Side Chains at the Interface of a Nanobody and a UPF0122 Protein

The target is the UPF0122 protein DER60_00425 from Syntrophomonadaceae, or possibly one domain of it: MLEKMERVIMQKDLYGPLLTEKQAQVLAWYYEQDLSLTEIAEQMEISKQAVYDLLRRSETTLAGYERRLGLVRRFKEIRQELEEVCALLEGSCDHDTHTRAVNTLRTLLESM

The binder is a nanobody, which starts as: QVQLVESGGGLVQAGGSLRLSCAASGFIPGVLFMAWFRRAPGKEREFVAAITVFGGDPFYTDSVKGRFTISRDHAKNTVSLQMNSLRPEDTAVYYCATIQAFTGKTYWGQGTRVTVSA

Predicted complex (target, then binder):
Amino acid sequence: MLEKMERVIMQKDLYGPLLTEKQAQVLAWYYEQDLSLTEIAEQMEISKQAVYDLLRRSETTLAGYERRLGLVRRFKEIRQELEEVCALLEGSCDHDTHTRAVNTLRTLLESM
Amino acid sequence: QVQLVESGGGLVQAGGSLRLSCAASGFIPGVLFMAWFRRAPGKEREFVAAITVFGGDPFYTDSVKGRFTISRDHAKNTVSLQMNSLRPEDTAVYYCATIQAFTGKTYWGQGTRVTVSA
Repeated sequence: MLEKMERVIMQKDLYGPLLTEKQAQVLAWYYEQDLSLTEIAEQMEISKQAVYDLLRRSETTLAGYERRLGLVRRFKEIRQELEEVCALLEGSCDHDTHTRAVNTLRTLLESM
Repeated sequence: QVQLVESGGGLVQAGGSLRLSCAASGFIPGVLFMAWFRRAPGKEREFVAAITVFGGDPFYTDSVKGRFTISRDHAKNTVSLQMNSLRPEDTAVYYCATIQAFTGKTYWGQGTRVTVSA
């Protein structure tokens, strides 16, 4: 549940603008605002089953974008590399450490 | 100030072609996608095509696959949409957009109208 929730939220953060307004809204209510299917159904004036179907279609759409584009994976990799740079700079930062941090940052910029 | 200026819309017969262009100006930090959306009369704005700013394969909504091609000129900071084999259901106002990473903030153009006659 938590792992799926984190995955869907990360995918929505990147691909949400590509969704319809209804798809983006139902995901936000369910995963970010913790509304129940019943509460969402009341807001949208549709059945609980229709809300469930809309959520499933929206999640499938997001997963399809991630399968094709891999942007969640890519940004996790970038974040990890940035965390490594931060660790280098927080430690004893001699000339060699500074050069490594700068080179890592430049490599990240070139890959973007 | 970010500005997106679309061009290339017009009236075309079914089966014909149009090429839309979008020039982006101004500083846009953290852009993830350059994209085209469209809004047909009485409908929600829908995604049409996008390309990532770091050179990935473009992707398309199913209804336009094989007919539309998005391309980007990095040096000129432009994005284009080649629309072939146009159908009356492609009639819409087409919007260029840039989408910022992590925030999802979207910068929109004014739109260019495409009308496909039977």

The site is mostly helical. Target residues L14, Y15, P17, L18, Y65, L69, L71 and F75 offer a largely hydrophobic surface, accompanied by the charged D13, E21, K22, R68 and R74. The nanobody meets it with its framework and all three CDR loops. Numbering runs sequentially along each chain and follows no antibody scheme. Every structure and binding effect here is computed, and none is measured.

Binder residue I99, in CDR3, rests against target P17. What does I99->M do?

Prediction: Computed affinity decreases, and the variant cannot be placed reliably on the target. A flexible methionine may fit the proline ring less well than a branched isoleucine.

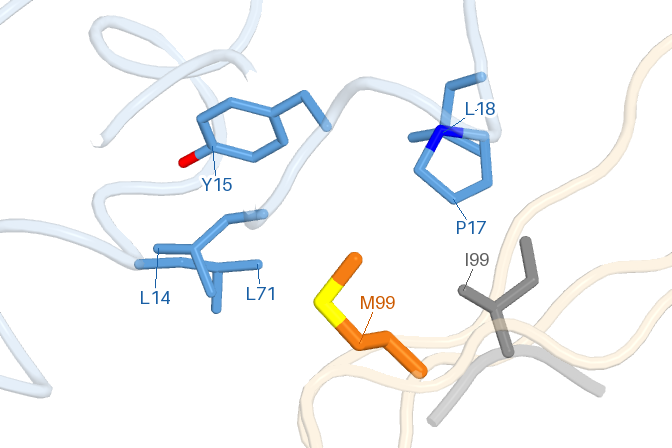
I99->M is shown with the old side chain in gray, the new one in orange, and target residues including P17 and L18 in blue. Dashes in these pictures mark polar contacts in a single prediction; only those that persist from model to model count as bonds in the text.

What about I99->V, which keeps the branch at that P17 contact but removes a carbon?

Prediction: Again predicted affinity decreases, with no dependable model of the complex. Taken with methionine, this suggests that both the reach and the shape of isoleucine matter.

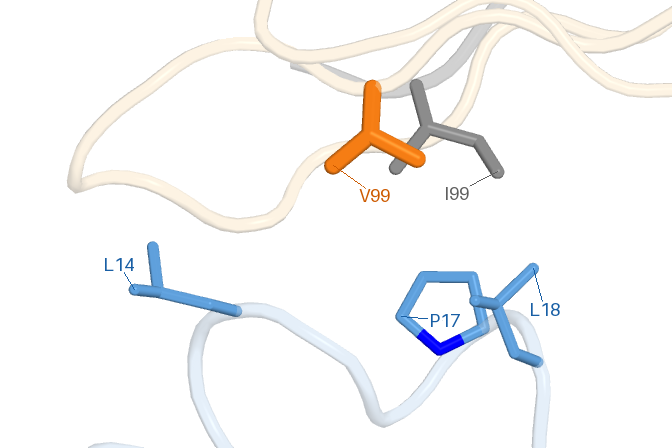
I99->V appears beside target L14, P17 and L18.

Binder L32 in CDR1 contacts target L71 and F75, F54 in CDR2 contacts L71, R74 and M112, and G104 in CDR3 grazes D13 and P17. What follows from L32->I, F54->W and G104->V together?

Prediction: Modelled affinity decreases. The binding geometry is uncertain, and none of the three changes can be singled out.

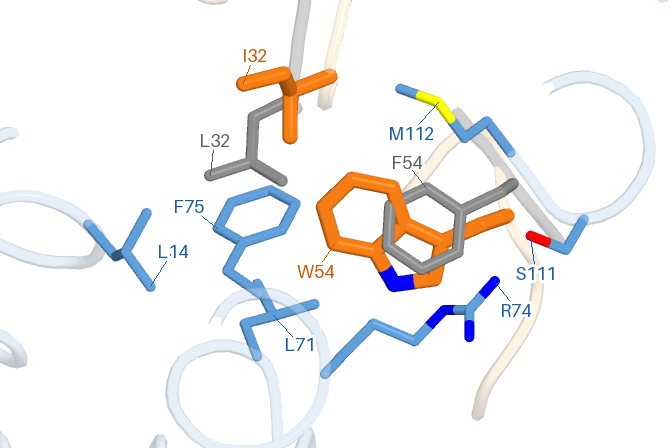
F54->W and L32->I are overlaid on the earlier pose, near target L71, R74, F75 and M112.

Binder F33 in CDR1 lies against target Y15, L18, L69 and L71, while T52 in CDR2 only brushes L71. How do F33->R and T52->N fare alongside F54->Y, at the contact with L71, R74 and M112?

Prediction: The combination decreases predicted affinity and leaves no trustworthy pose. Placing a charge among leucines is a plausible cost, though this step does not isolate it.

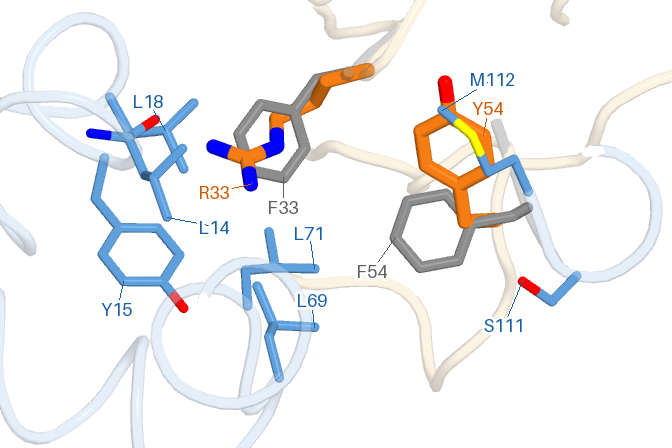
F33->R and F54->Y are overlaid on the earlier pose, with target Y15, L18, L71 and M112.

Suppose the only change is F33->N, facing those same leucines and target Y15. Which way does the design move?

Prediction: Expected affinity decreases, and the placement is again unresolved. A small polar amide probably cannot cover the hydrophobic surface that the ring does.

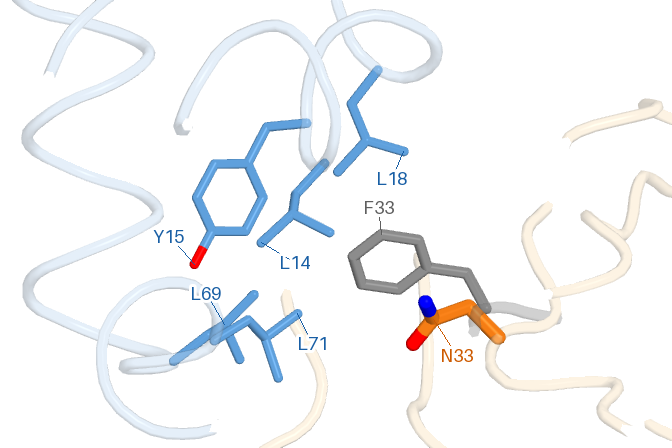
F33->N is superimposed on the earlier pose among target Y15, L18, L69 and L71.

The starting design is still the current lead. What if T52->V swaps a hydroxyl for a methyl where the binder skims target L71?

Prediction: Computed affinity increases, and V52 joins the current lead. It packs against target L69, although binder F37, F54 and A101 lose contact with P17, L71 and F75, respectively. A nonpolar group of nearly the same size likely suits these leucines better.

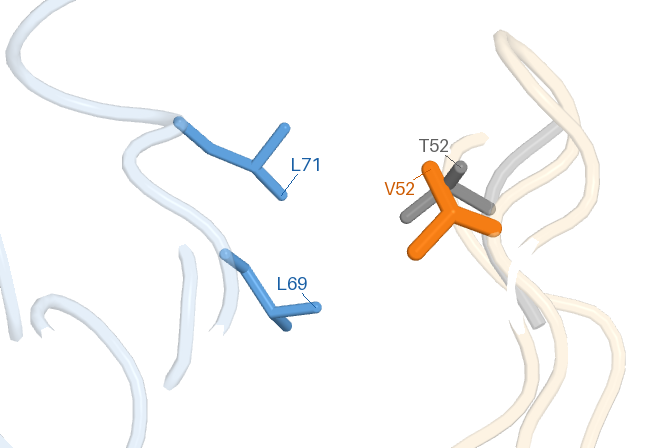
T52->V is drawn with target L69 and L71.

In the current lead, binder F102 in CDR3 sits against target L14 and F75. What is the effect of F102->I?

Prediction: There is a large decrease in predicted affinity, and no reliable pose. Hydrophobic character alone seems insufficient here.

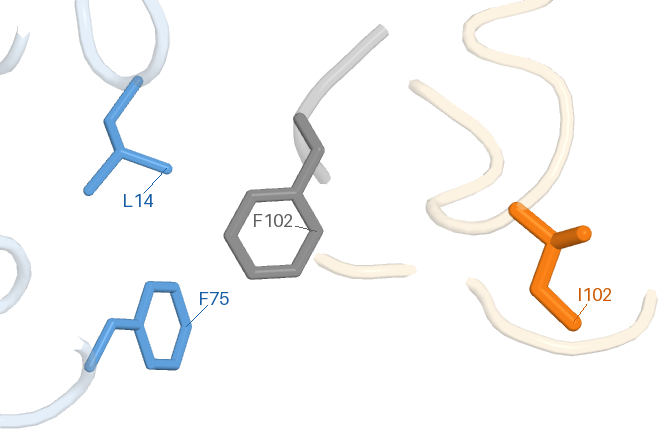
F102->I is overlaid on the earlier pose beside target L14 and F75.

Binder V52 leans on target L69. How does the longer side chain of V52->M compare?

Prediction: Modelled affinity decreases sharply. With no convincing structure to inspect, the likely reading is that this spot favors a side chain that is compact as well as nonpolar.

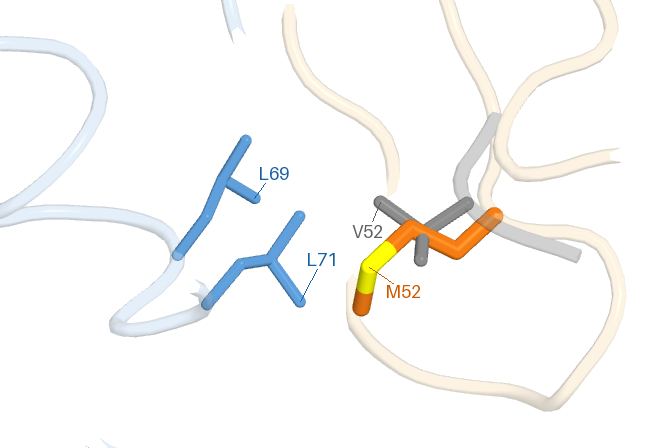
V52->M appears with target L69 and L71.

Back at the binder's contact with target L14 and F75, what does F102->L give?

Prediction: Predicted affinity decreases greatly, and the complex is not confidently modelled. Leucine, like isoleucine, may lack the flat face that phenylalanine offers to F75.

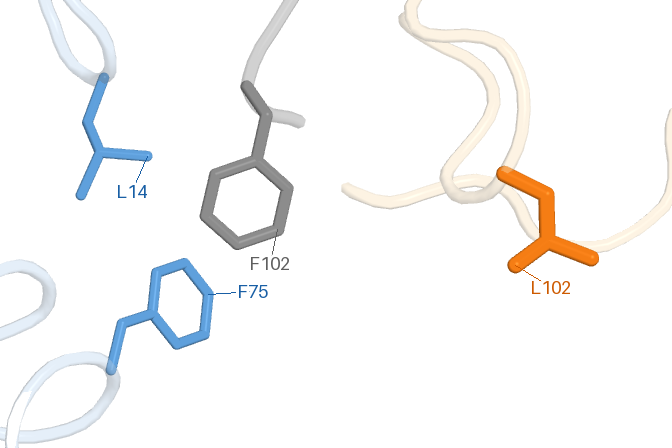
F102->L is superimposed on the earlier pose near target L14 and F75.

Binder V53 and D57 in CDR2 have no lasting target contact, and G104 just reaches P17. What comes of V53->R, D57->I and G104->N?

Prediction: Expected affinity decreases. N104 hydrogen-bonds to the backbone of target D13 and lies against P17, I57 grazes L69, and R53 finds no steady partner. These added contacts do not explain the loss.

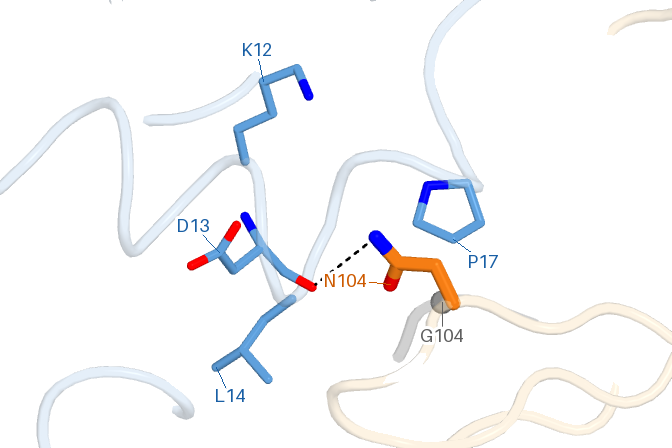
G104->N is shown with target K12, D13, L14 and P17.

Proline constrains a loop's backbone. What happens when F102->P replaces the binder ring that meets target L14 and F75?

Prediction: Computed affinity decreases. P102 only brushes target D13 and L14, while binder F37 regains P17. Losing the aromatic contact probably hurts, though it is unclear why proline costs less than leucine or isoleucine.

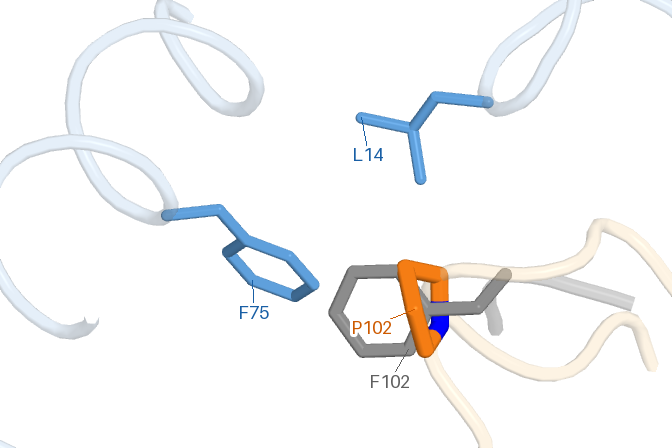
F102->P is drawn beside target L14 and F75.

Binder G30 and M34 in CDR1 and Q100 in CDR3 make no consistent contact with the target. What do G30->N, M34->E and Q100->E do together?

Prediction: They increase predicted affinity, and all three enter the current lead. The new residues have no steady target partners either, so contacts give no explanation. An effect on loop shape or overall charge is possible, but no single change can take the credit.

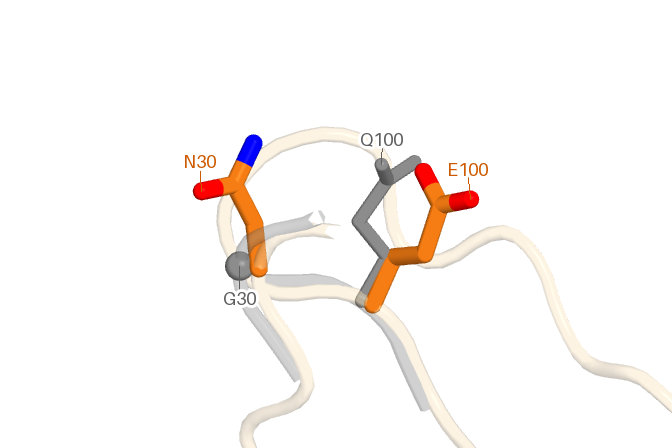
G30->N and Q100->E are shown with no target residue near enough to draw.

Binder L32 now touches target L71, F33 touches Y15, L18 and L71, and F102 touches L14 and F75. Where do L32->Y, F33->L and F102->W take the design?

Prediction: Modelled affinity decreases steeply. Y32 meets target L14, L71 and F75 and hydrogen-bonds to the L14 backbone, but L33 loses Y15 and W102 loses L14. Elsewhere, binder F37 gains P17, F59 loses L69, and E44 loses both its backbone hydrogen bond to E21 and its closeness to that like charge. Redistributing the rings may unsettle the wider interface.

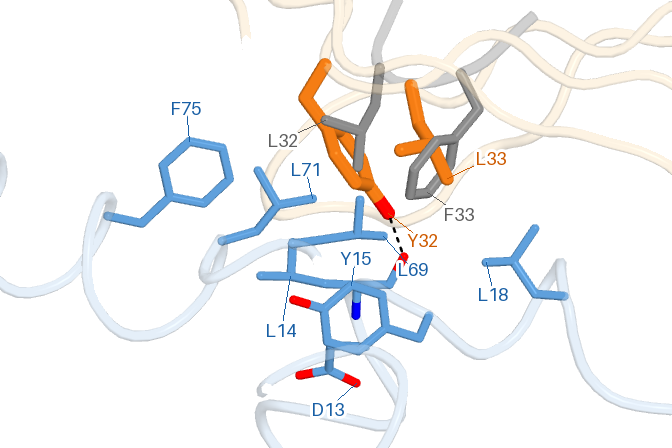
F33->L and L32->Y appear among target L14, Y15, L18, L71 and F75.

Binder G55, in CDR2, has no stable partner on the target. What would you expect from G55->N?

Prediction: Predicted affinity increases, and N55 is carried forward. It only grazes target R74, but binder F54 now packs against R74, F47 reaches Y65, and D57 forms a salt bridge with R68. The benefit may be indirect, through how the loop sits.

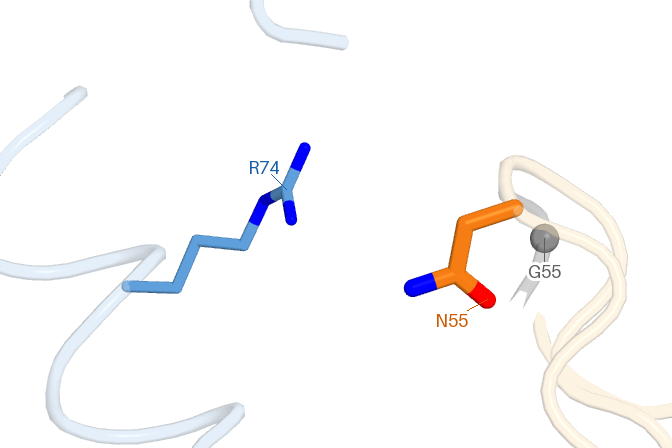
G55->N is drawn with target R74.

In this current lead, binder L32 lightly touches target L14, L71 and F75. What does shortening it with L32->V do?

Prediction: The change decreases computed affinity. V32 still skims L71 and F75 but misses L14. Binder F54 gains target M112, while the salt bridge from D57 to R68 disappears. Even a light contact may help position the binder.

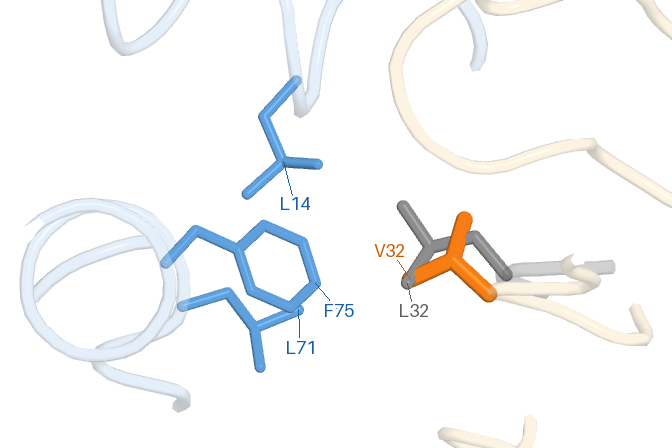
L32->V is shown near target L14, L71 and F75.

Binder F54 lies against target L71, R74 and F75, F102 meets L14 and F75, and G104 grazes P17. How do F54->E, F102->I and G104->V add up?

Prediction: Expected affinity decreases greatly. E54 makes a salt bridge with R74 and V104 contacts L14 and P17, but I102 only brushes F75 and M112. Binder L32 and F37 gain contacts, while V52 loses L71 and E44 loses T20 and its hydrogen bond to E21. Removing two rings probably outweighs the gains, and F102->I is already costly alone.

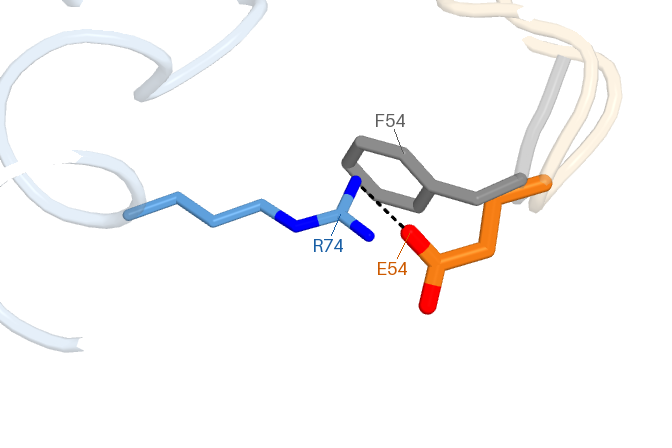
F54->E appears with target R74, the old binder overlaid on the new pose.

Consider L32->Y, F54->W and G104->I. Binder L32 skims target L14, L71 and F75, F54 rests on L71, R74 and F75, and G104 just reaches P17. What does the added bulk do?

Prediction: A large decrease in modelled affinity follows. Y32 packs against L14 and L71, W54 against L71 and R74, and I104 against D13 and L14. Binder F37 and F102 gain contacts, but F33, E44 and F47 lose target Y15, T20 and Y65, respectively. The larger side chains may shift the binder off its existing supports.

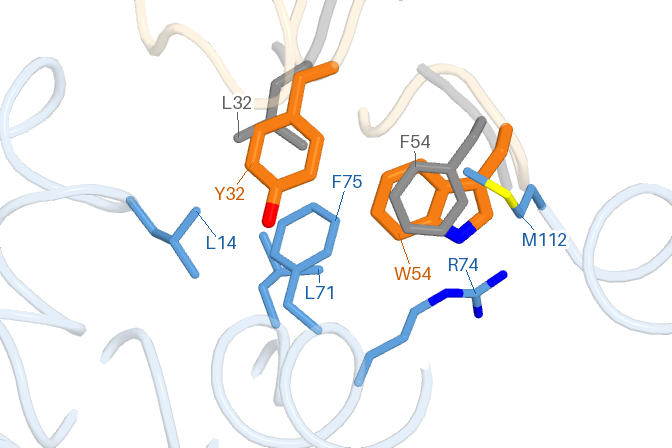
F54->W and L32->Y are shown with target L14, L71, R74, F75 and M112.

The best design of the series carries G30->N, M34->E, T52->V, G55->N and Q100->E, and its predicted affinity is far above that of the start. Its interface is modelled with confidence, and its sequence is: QVQLVESGGGLVQAGGSLRLSCAASGFIPNVLFEAWFRRAPGKEREFVAAIVVFNGDPFYTDSVKGRFTISRDHAKNTVSLQMNSLRPEDTAVYYCATIEAFTGKTYWGQGTRVTVSA

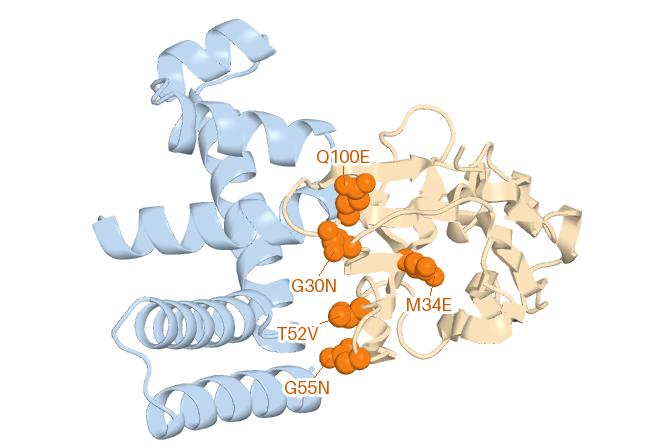
The whole final complex has the target in pale blue, the binder in pale orange, and side chains that differ from the start as orange spheres.

What, then, does this target want? The predictions favor closely fitted hydrophobic side chains. Binder F33 covers target Y15, L18 and L71, F102 covers L14 and F75, and F54 covers L71, R74 and F75, although position 54 is never varied alone. Isoleucine is preferred at binder position 99, against P17, and compact valine at 52, against L69 and L71. Binder F37, F47 and F59, all left unvaried, gather around target L18.

Polar contacts complete the modelled interface. Binder D57 and the backbone of P58 engage target R68, and binder E44 hydrogen-bonds to the backbone of E21 and K22. The predictions also favor asparagine over glycine at binder position 55 and leucine over valine at 32. They disfavor a polar residue at 33, loss of the aromatic ring at 102, methionine at 52 or 99, and the combinations that enlarge 32 or 104. Several of those combinations add contacts yet lower predicted affinity, so each new contact has to be weighed against what the rest of the interface gives up.